Client: The target is the tail terminator from Thermomonosporaceae, possibly a single domain of it: MAYPDIEKLLVAFYRAETGYRAATELPATLEQAVPVIQVARVPSGAGYRLDRPLVDVSVWTLKAQRALCSQIAQQVVDLTTWTLIGQRRPEGVVTAASVDVAPYWLSDPNPNLCRYLATYRLSAHT

The starting minibinder is: VARPLTAEEERRLRAMFRRLAAYTESSDDPRRELEEIIRDLDERYENPNMIEFLLRLAREYFRSR

Predicted complex (target, then binder):
Amino acid sequence: MAYPDIEKLLVAFYRAETGYRAATELPATLEQAVPVIQVARVPSGAGYRLDRPLVDVSVWTLKAQRALCSQIAQQVVDLTTWTLIGQRRPEGVVTAASVDVAPYWLSDPNPNLCRYLATYRLSAHT
Amino acid sequence: VARPLTAEEERRLRAMFRRLAAYTESSDDPRRELEEIIRDLDERYENPNMIEFLLRLAREYFRSR
């Protein structure tokens, strides 16, 4: 049994649904690229499950656009936990999603940037 | 006391159900797999009426097959 590339799946999904940039790695010129939805699978320890990945999703904007950042983060919650479920995608299918950590503001050393981070537990299959 | 589902919530649950039911069509036991998926979704929903709605859709779906 193969397990989906959950990062690739979510990047393609968020790009398609929102029209914003989505990526696993941030561009070097992030201030010029925002809004960006960043997807990163959380490294797991002893409790690791390939079919139940834990994923961090960050939304980045300029600092002055904090309200937009929060709004996009809330849109991502809705997309991940409703729209995504059961979609047949090239990378696989997500059959369930729970919000492990709801979107919260996370300070960044760069004073020009704003970030909201959430964590999702997914049930994913090929 | 669980609140009633809105019409929009029901519409979204029907759409979600159709996608999940289609996914399970290739399973050796589609009913069991779909019910397991719905039970997995239960961990997510605070409103038990959402899970009850999905379970009702599953009962109706398999009655017609």
């Amino acid at each position: 049994m193969a397990y989906p590339d959950i990062e690739k799946l979510l990047v393609a999904f968020y790009r398609a649904e929102t029209g914003y940039r989505a990526a696993t790695e941030l561009p070097a010129t992030l201030e010029q690229a925002v809004p960006v939805i960043q997807v990163a699978r959380v490294p797991s320890g002893a409790g690791y499950r390939l079919d139940r990945p834990l994923v961090d999703v960050s939304v980045w904007t300029l600092k002055a656009q904090r309200a937009l950042c929060s709004q996009i983060a809330q849109q991502v919650v809705d997309l991940t936990t409703w729209t995504l479920i059961g979609q047949r995608r090239p990378e696989g299918v997500v059959t369930a999603a729970s919000v492990d950590v709801a979107p919260y503001w996370l300070s960044d050393p760069n004073p020009n940037l704003c970030r909201y981070l959430a964590t999702y537990r997914l049930s994913a299959h090929t | 006391v669980a609140r009633p589902l809105t019409a929009e919530e029901e519409r979204r649950l029907r759409a979600m159900f159709r996608r999940l039911a289609a996914y399970t069509e290739s399973s050796d036991d589609p009913r069991r797999e779909l019910e397991e998926i719905i039970r997995d979704l239960d961990e997510r929903y605070e409103n038990p009426n959402m899970i009850e709605f999905l379970l009702r859709l599953a009962r109706e779906y398999f009655r017609s097959r």

Consultant: Every structure and binding outcome here is predicted, and none is measured.

Client: What does R44->L do in the binder's second helix?

Consultant: It ranks worse than the starting design. The arginine lies against the target's strand residues A97 and S98. Leucine keeps both and adds A96, while binder E9 picks up target W82, so the contacts don't explain the decline.

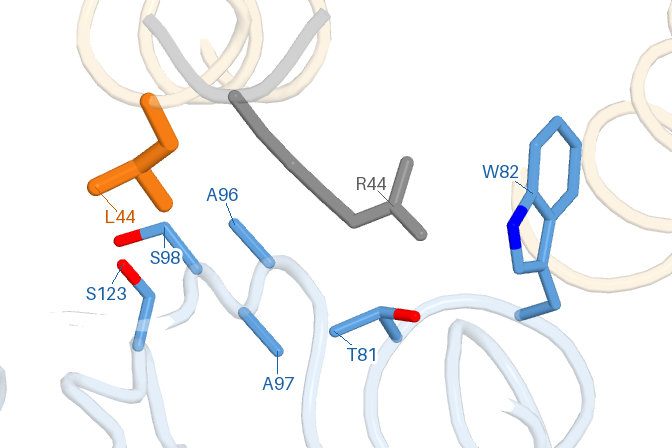
R44->L near target A96, A97 and S98, with the old side chain gray, the new one orange and target residues blue. Each close-up shows one of several predicted models, with close polar atoms joined by dashes; the text goes by what most predictions agree on, which may be fewer bonds.

Client: And R12->L, in the first helix?

Consultant: The variant is predicted to bind more weakly. Binder R12 both rests on W82 and forms a salt bridge with D78 in the same target helix. Leucine preserves only the tryptophan contact, which suggests the charge pairing is worth having.

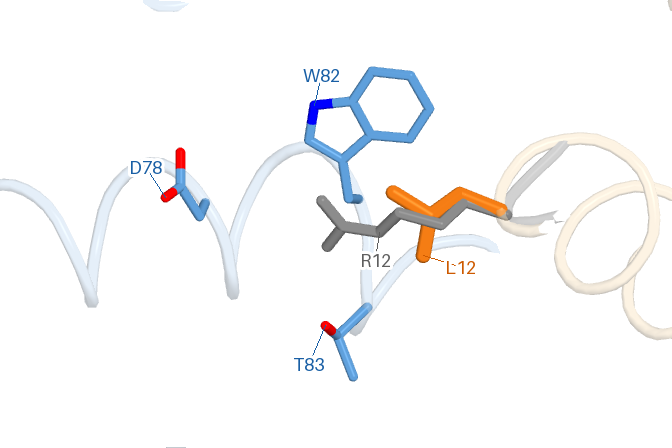
R12->L with target D78, W82 and T83.

Client: How about M50->F in the third helix?

Consultant: It ranks about the same, so the starting design stays. Methionine and phenylalanine each lean on target W82, and an aromatic ring offers no evident advantage there.

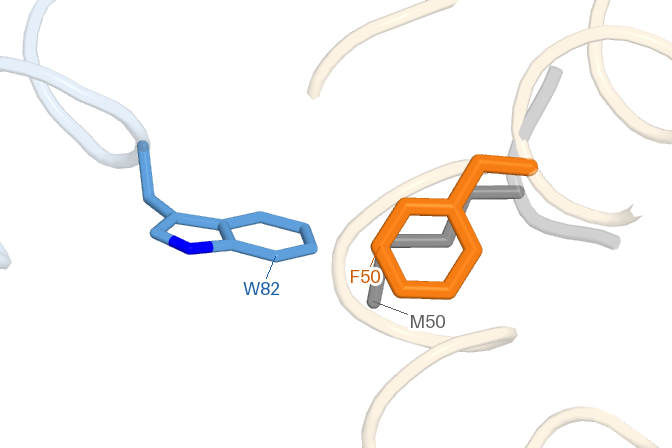
M50->F beside target W82.

Client: What happens with L13->Y + L20->F + D40->G?

Consultant: That variant is far inferior by the score, and it has no reliable placement on the target. In the starting design, L13 touches target W82, L20 sits against I85, G86 and T95, and D40 pairs with R52 and hydrogen-bonds to S123. Larger rings may crowd the interface, and glycine removes a charge and tends to loosen a helix, but these effects can't be separated.

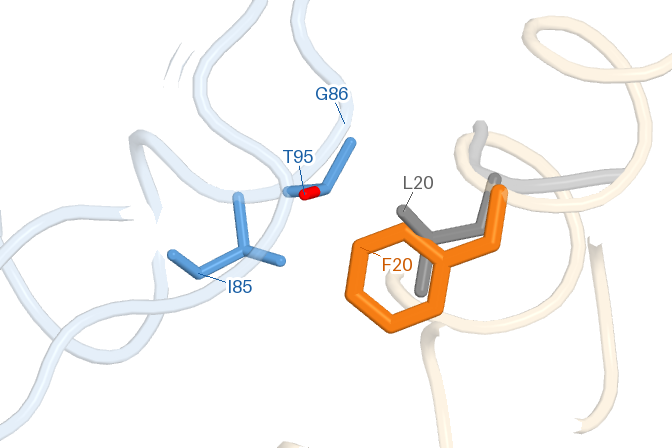
L20->F near target I85, G86 and T95, with the variant laid onto the earlier design's pose.

Client: What about S26->D + R44->F + R59->D?

Consultant: This ranks better and becomes the best design so far, with all three substitutions carried forward. Where R44 reached A97 and S98, phenylalanine also covers target R52, A96, R121, L122 and S123. A flat ring plausibly suits the small side chains on these strands and the hydrocarbon stems of the arginines.

In a binder loop, S26 had no lasting contact, whereas D26 forms a salt bridge with target R88. Position 59, in the third helix, makes no stable contact either way. Binder Y23 gains a backbone hydrogen bond to R88, and M16 leaves W82. This variant alone can't apportion the credit.

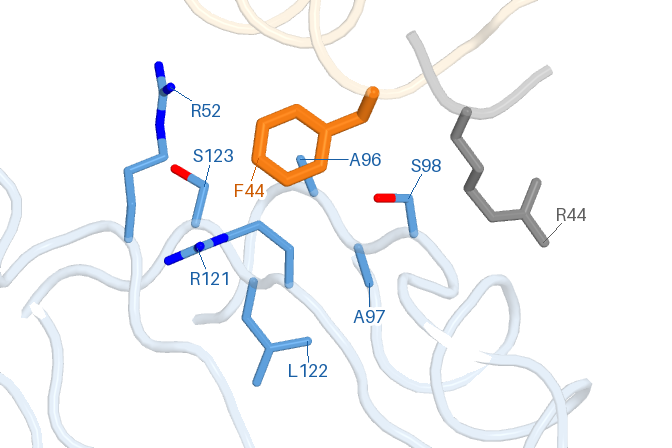
R44->F with target R52, A96, A97, S98, R121, L122 and S123.

Client: From there, how does L13->F + E43->R + F44->R fare?

Consultant: It is predicted to bind much more weakly than the best design so far. Binder E43, in the second helix, had a salt bridge with target R52; now both new arginines bring positive charge close to that residue. R44 hydrogen-bonds to S123 and the backbone of R121, but covers less than the ring did. F13 still meets W82. Repulsion is a likely contributor, though no substitution is tested alone here.

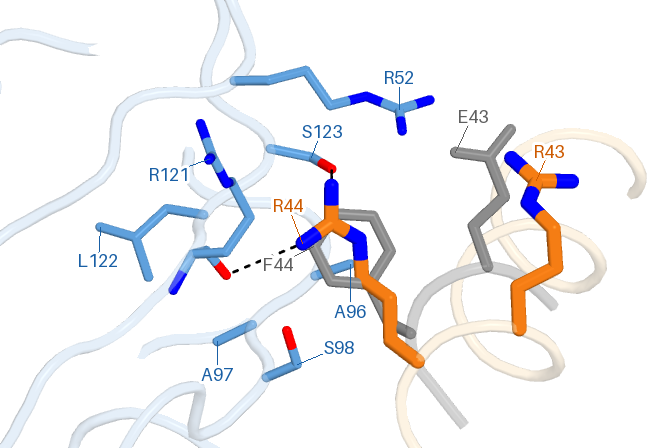
F44->R + E43->R near target R52, S98, R121 and S123.

Client: What does M16->Y do on its own?

Consultant: It ranks far worse, and the prediction settles on no trustworthy arrangement of the complex. M16, in the first helix, nestles against target I85. Methionine is slim and flexible, so I infer that a rigid ring with a polar tip fits this spot poorly.

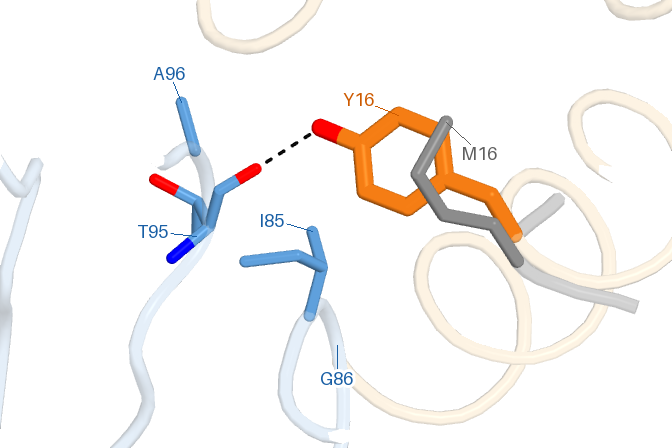
M16->Y near target I85, G86, T95 and A96.

Client: And R12->H + L20->I + D40->M?

Consultant: By the score it is greatly inferior, again without a dependable binding position. The substitutions remove the charges that paired with target D78 and R52, and put a side chain that branches close to the backbone where L20 met I85, G86 and T95. Any of these could contribute.

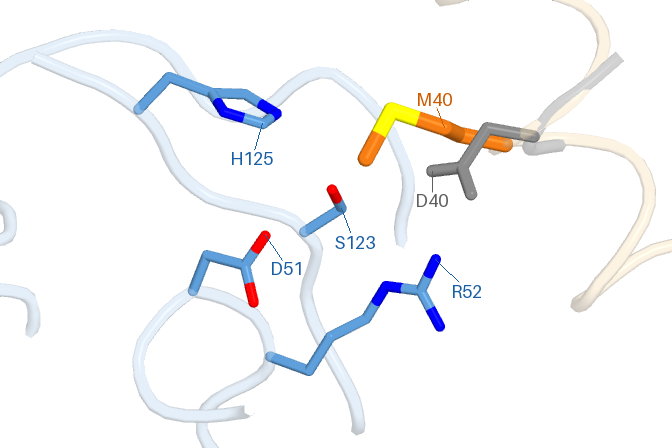
D40->M near target D51, R52, S123 and H125, with the variant laid onto the earlier design's pose.

Client: What comes of F44->E?

Consultant: Predicted binding is much weaker. Glutamate touches A97 and hydrogen-bonds to S98, but gives up the rest of the ring's patch. Binder D40 and E43 both lose their salt bridges with target R52, and Y23 loses its backbone bond to R88. An acid apparently can't replace broad nonpolar packing, even with target arginines nearby.

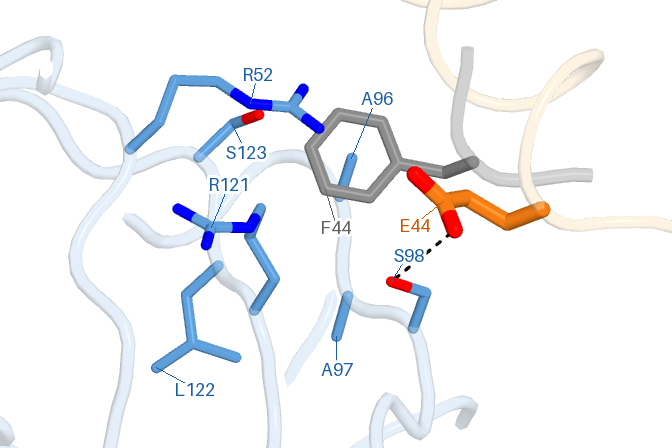
F44->E with target R52, A96, A97, S98, R121, L122 and S123.

Client: How does I37->Q do in the second helix?

Consultant: It ranks worse. Isoleucine rests on the target's strand residue T95; glutamine keeps that contact and adds a hydrogen bond to it, while the Y23 backbone bond to R88 disappears. The new bond may not repay the cost of taking a polar group out of water.

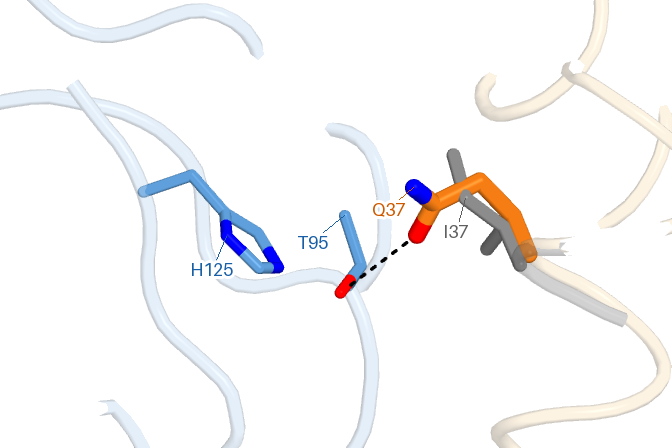
I37->Q beside target T95 and H125.

Client: And D40->P in that same helix?

Consultant: The variant is inferior by the score. Aspartate formed a salt bridge with target R52, which proline only grazes, and the bridge from binder D26 to R88 goes too. Proline also lacks the backbone hydrogen a helix uses, so both lost charge and distortion could matter.

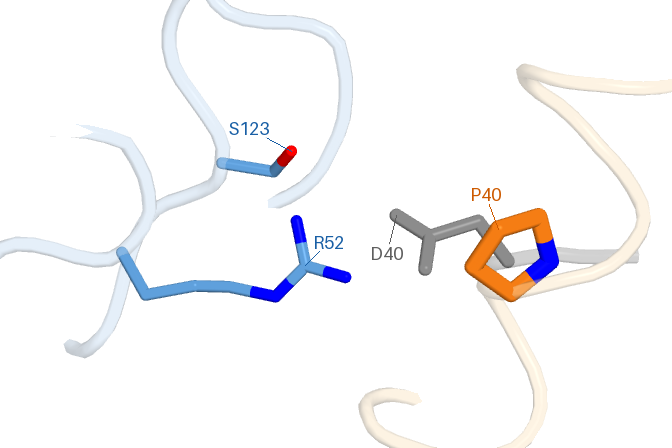
D40->P near target R52 and S123.

Client: What about F44->R alone?

Consultant: It is predicted to bind more weakly. Arginine touches target T81, A97 and S98 and hydrogen-bonds to the A97 backbone, but abandons R52, A96 and R121 through S123. The bonds from binder Y23 and D26 to R88 also vanish. Since D26 and D59 remain in the sequence, this reversal shows that phenylalanine itself contributes to the predicted gain.

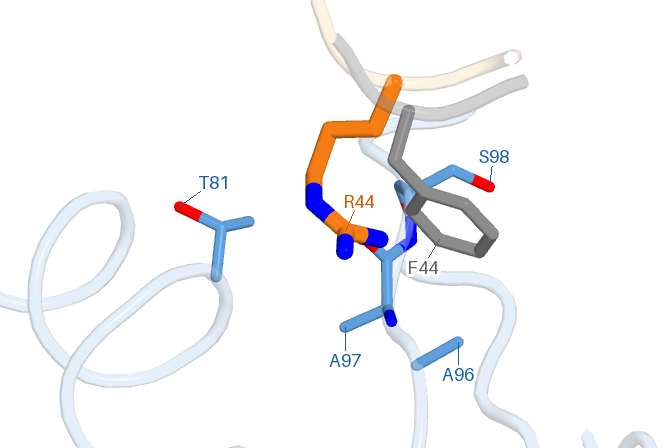
F44->R near target T81, A96, A97 and S98, with the old binder laid onto the new pose.

Client: Where does L13->Y + R19->Q + M50->F land?

Consultant: It ranks far worse, with no convincing docked structure. R19, in the first helix, hydrogen-bonds to the backbone of target W82, T83 and I85 and lies along G86 and Q87. Glutamine is shorter and neutral, and probably can't reproduce that network. M50 only brushes W82, and M50->F was neutral earlier. But L13->Y, also at W82, appeared in another variant that lost its placement, so R19->Q can't take the blame alone.

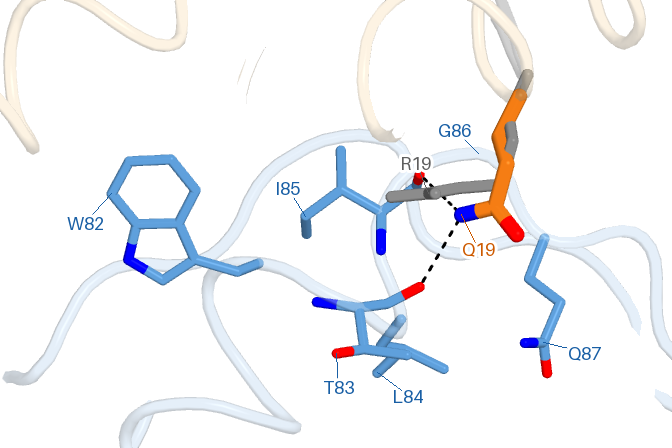
R19->Q beside target W82 through Q87.

Client: And M16->L + R19->H + E43->D?

Consultant: This one is far inferior by the score, and its position on the target is uncertain. Leucine changes the shape facing target I85, histidine lacks arginine's reach toward the backbone there, and aspartate shortens the acid that paired with R52. The result fits an important role for R19 without isolating it.

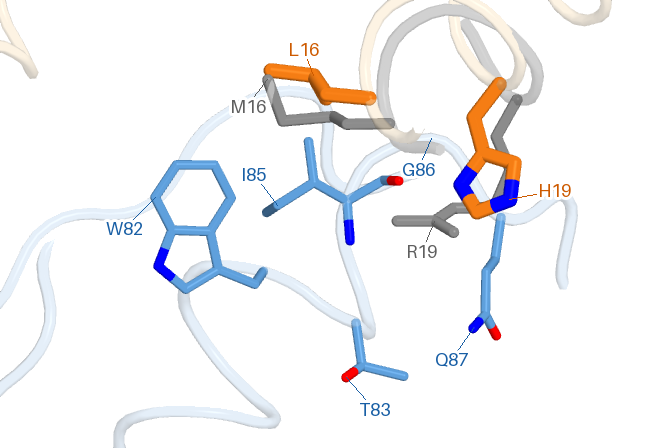
R19->H + M16->L near target W82, T83, I85, G86 and Q87.

Client: What does F44->H give?

Consultant: It ranks worse. Histidine keeps target A96, A97 and S98 and hydrogen-bonds to the backbone of the latter two, while binder Y45 bonds to the T81 backbone. Yet phenylalanine's contacts with R52 and R121 through S123 are gone, as are the Y23 and D26 bonds to R88. A smaller, polar ring seems a poor stand-in.

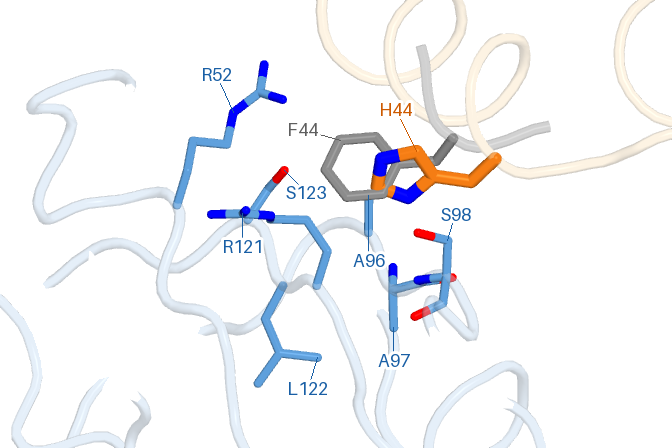
F44->H with target R52, A96, A97, S98, R121, L122 and S123.

Client: How about R12->A + I37->Y + E43->D?

Consultant: Binding is predicted to be weaker. A12 still touches target W82 but loses the salt bridge with D78. Y37 keeps T95 and adds H125, D43 retains the pairing with R52, and binder D26 loses R88. The missing D78 bridge echoes R12->L and is a reasonable suspect, though the other substitutions may share the cost.

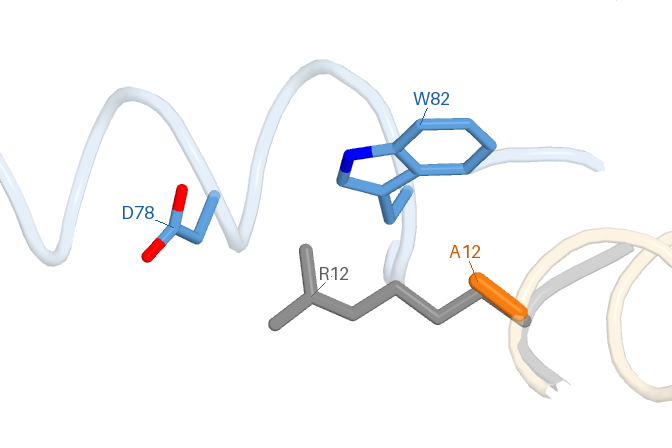
R12->A with target D78 and W82.

Client: And T24->V in the first helix?

Consultant: It is superior by the score and is carried forward. Neither threonine nor valine makes a persistent contact with the target, so the contacts don't explain the gain. Swapping a hydroxyl for a methyl might improve the binder's own packing, but that is conjecture.

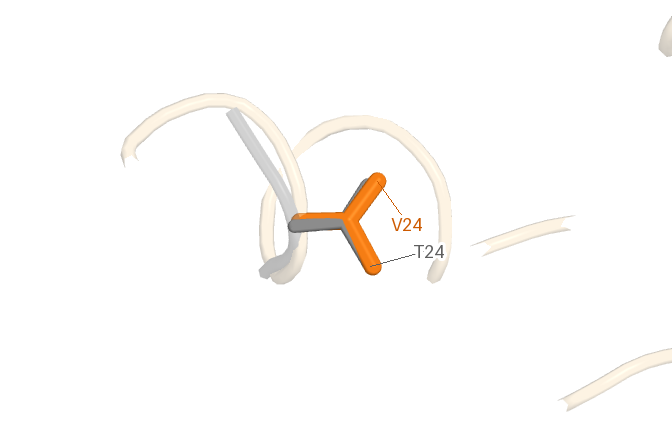
T24->V, with no target residue close enough to be drawn.

Client: Which design is best overall?

Consultant: The one carrying T24->V + S26->D + R44->F + R59->D, which ranks better than the start and has a confidently predicted interface: VARPLTAEEERRLRAMFRRLAAYVEDSDDPRRELEEIIRDLDEFYENPNMIEFLLRLADEYFRSR

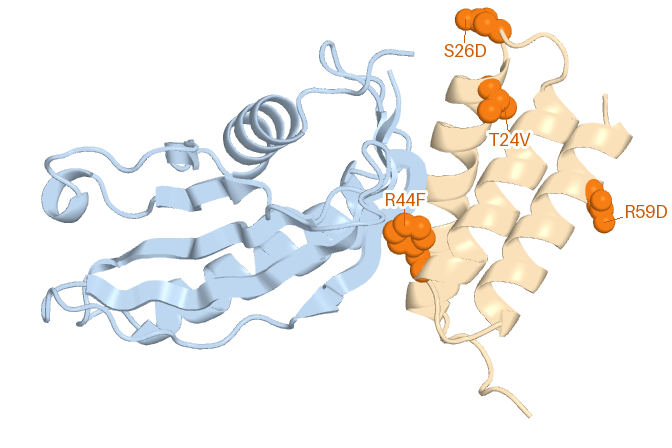
The whole final complex, with the target pale blue, the binder pale orange and side chains that differ from the start as orange spheres.

Client: What does this target want from a binder?

Consultant: The predictions favor a broad, nonpolar ring at binder position 44, spread across the target's strands around A96 to S98 and R121 to S123. Phenylalanine outranks arginine, histidine and glutamate there, and leucine falls short even of arginine.

They also favor complementary charges: binder R12 for target D78, acids at 40 and 43 for R52, and possibly D26 for R88. Single substitutions support R12 and D40, although proline complicates the latter. R19 supplies hydrogen bonds to the target backbone, but was only ever changed alongside other residues.

For packing, the favored design keeps L13 on target W82, a flexible M16 on I85, L20 across I85, G86 and T95, Y23 on V93 and T95, I37 on T95, and L41 on A96. Y23 and L41 were never varied. Valine is preferred to threonine at 24, without a steady target contact.

The predictions argue against tyrosine at 16, proline at 40, glutamine at 37 and, less directly, positive charge beside target R52 or larger rings at 13 and 20. Added hydrogen bonds repeatedly fail to make up for replacing a well-placed nonpolar side chain.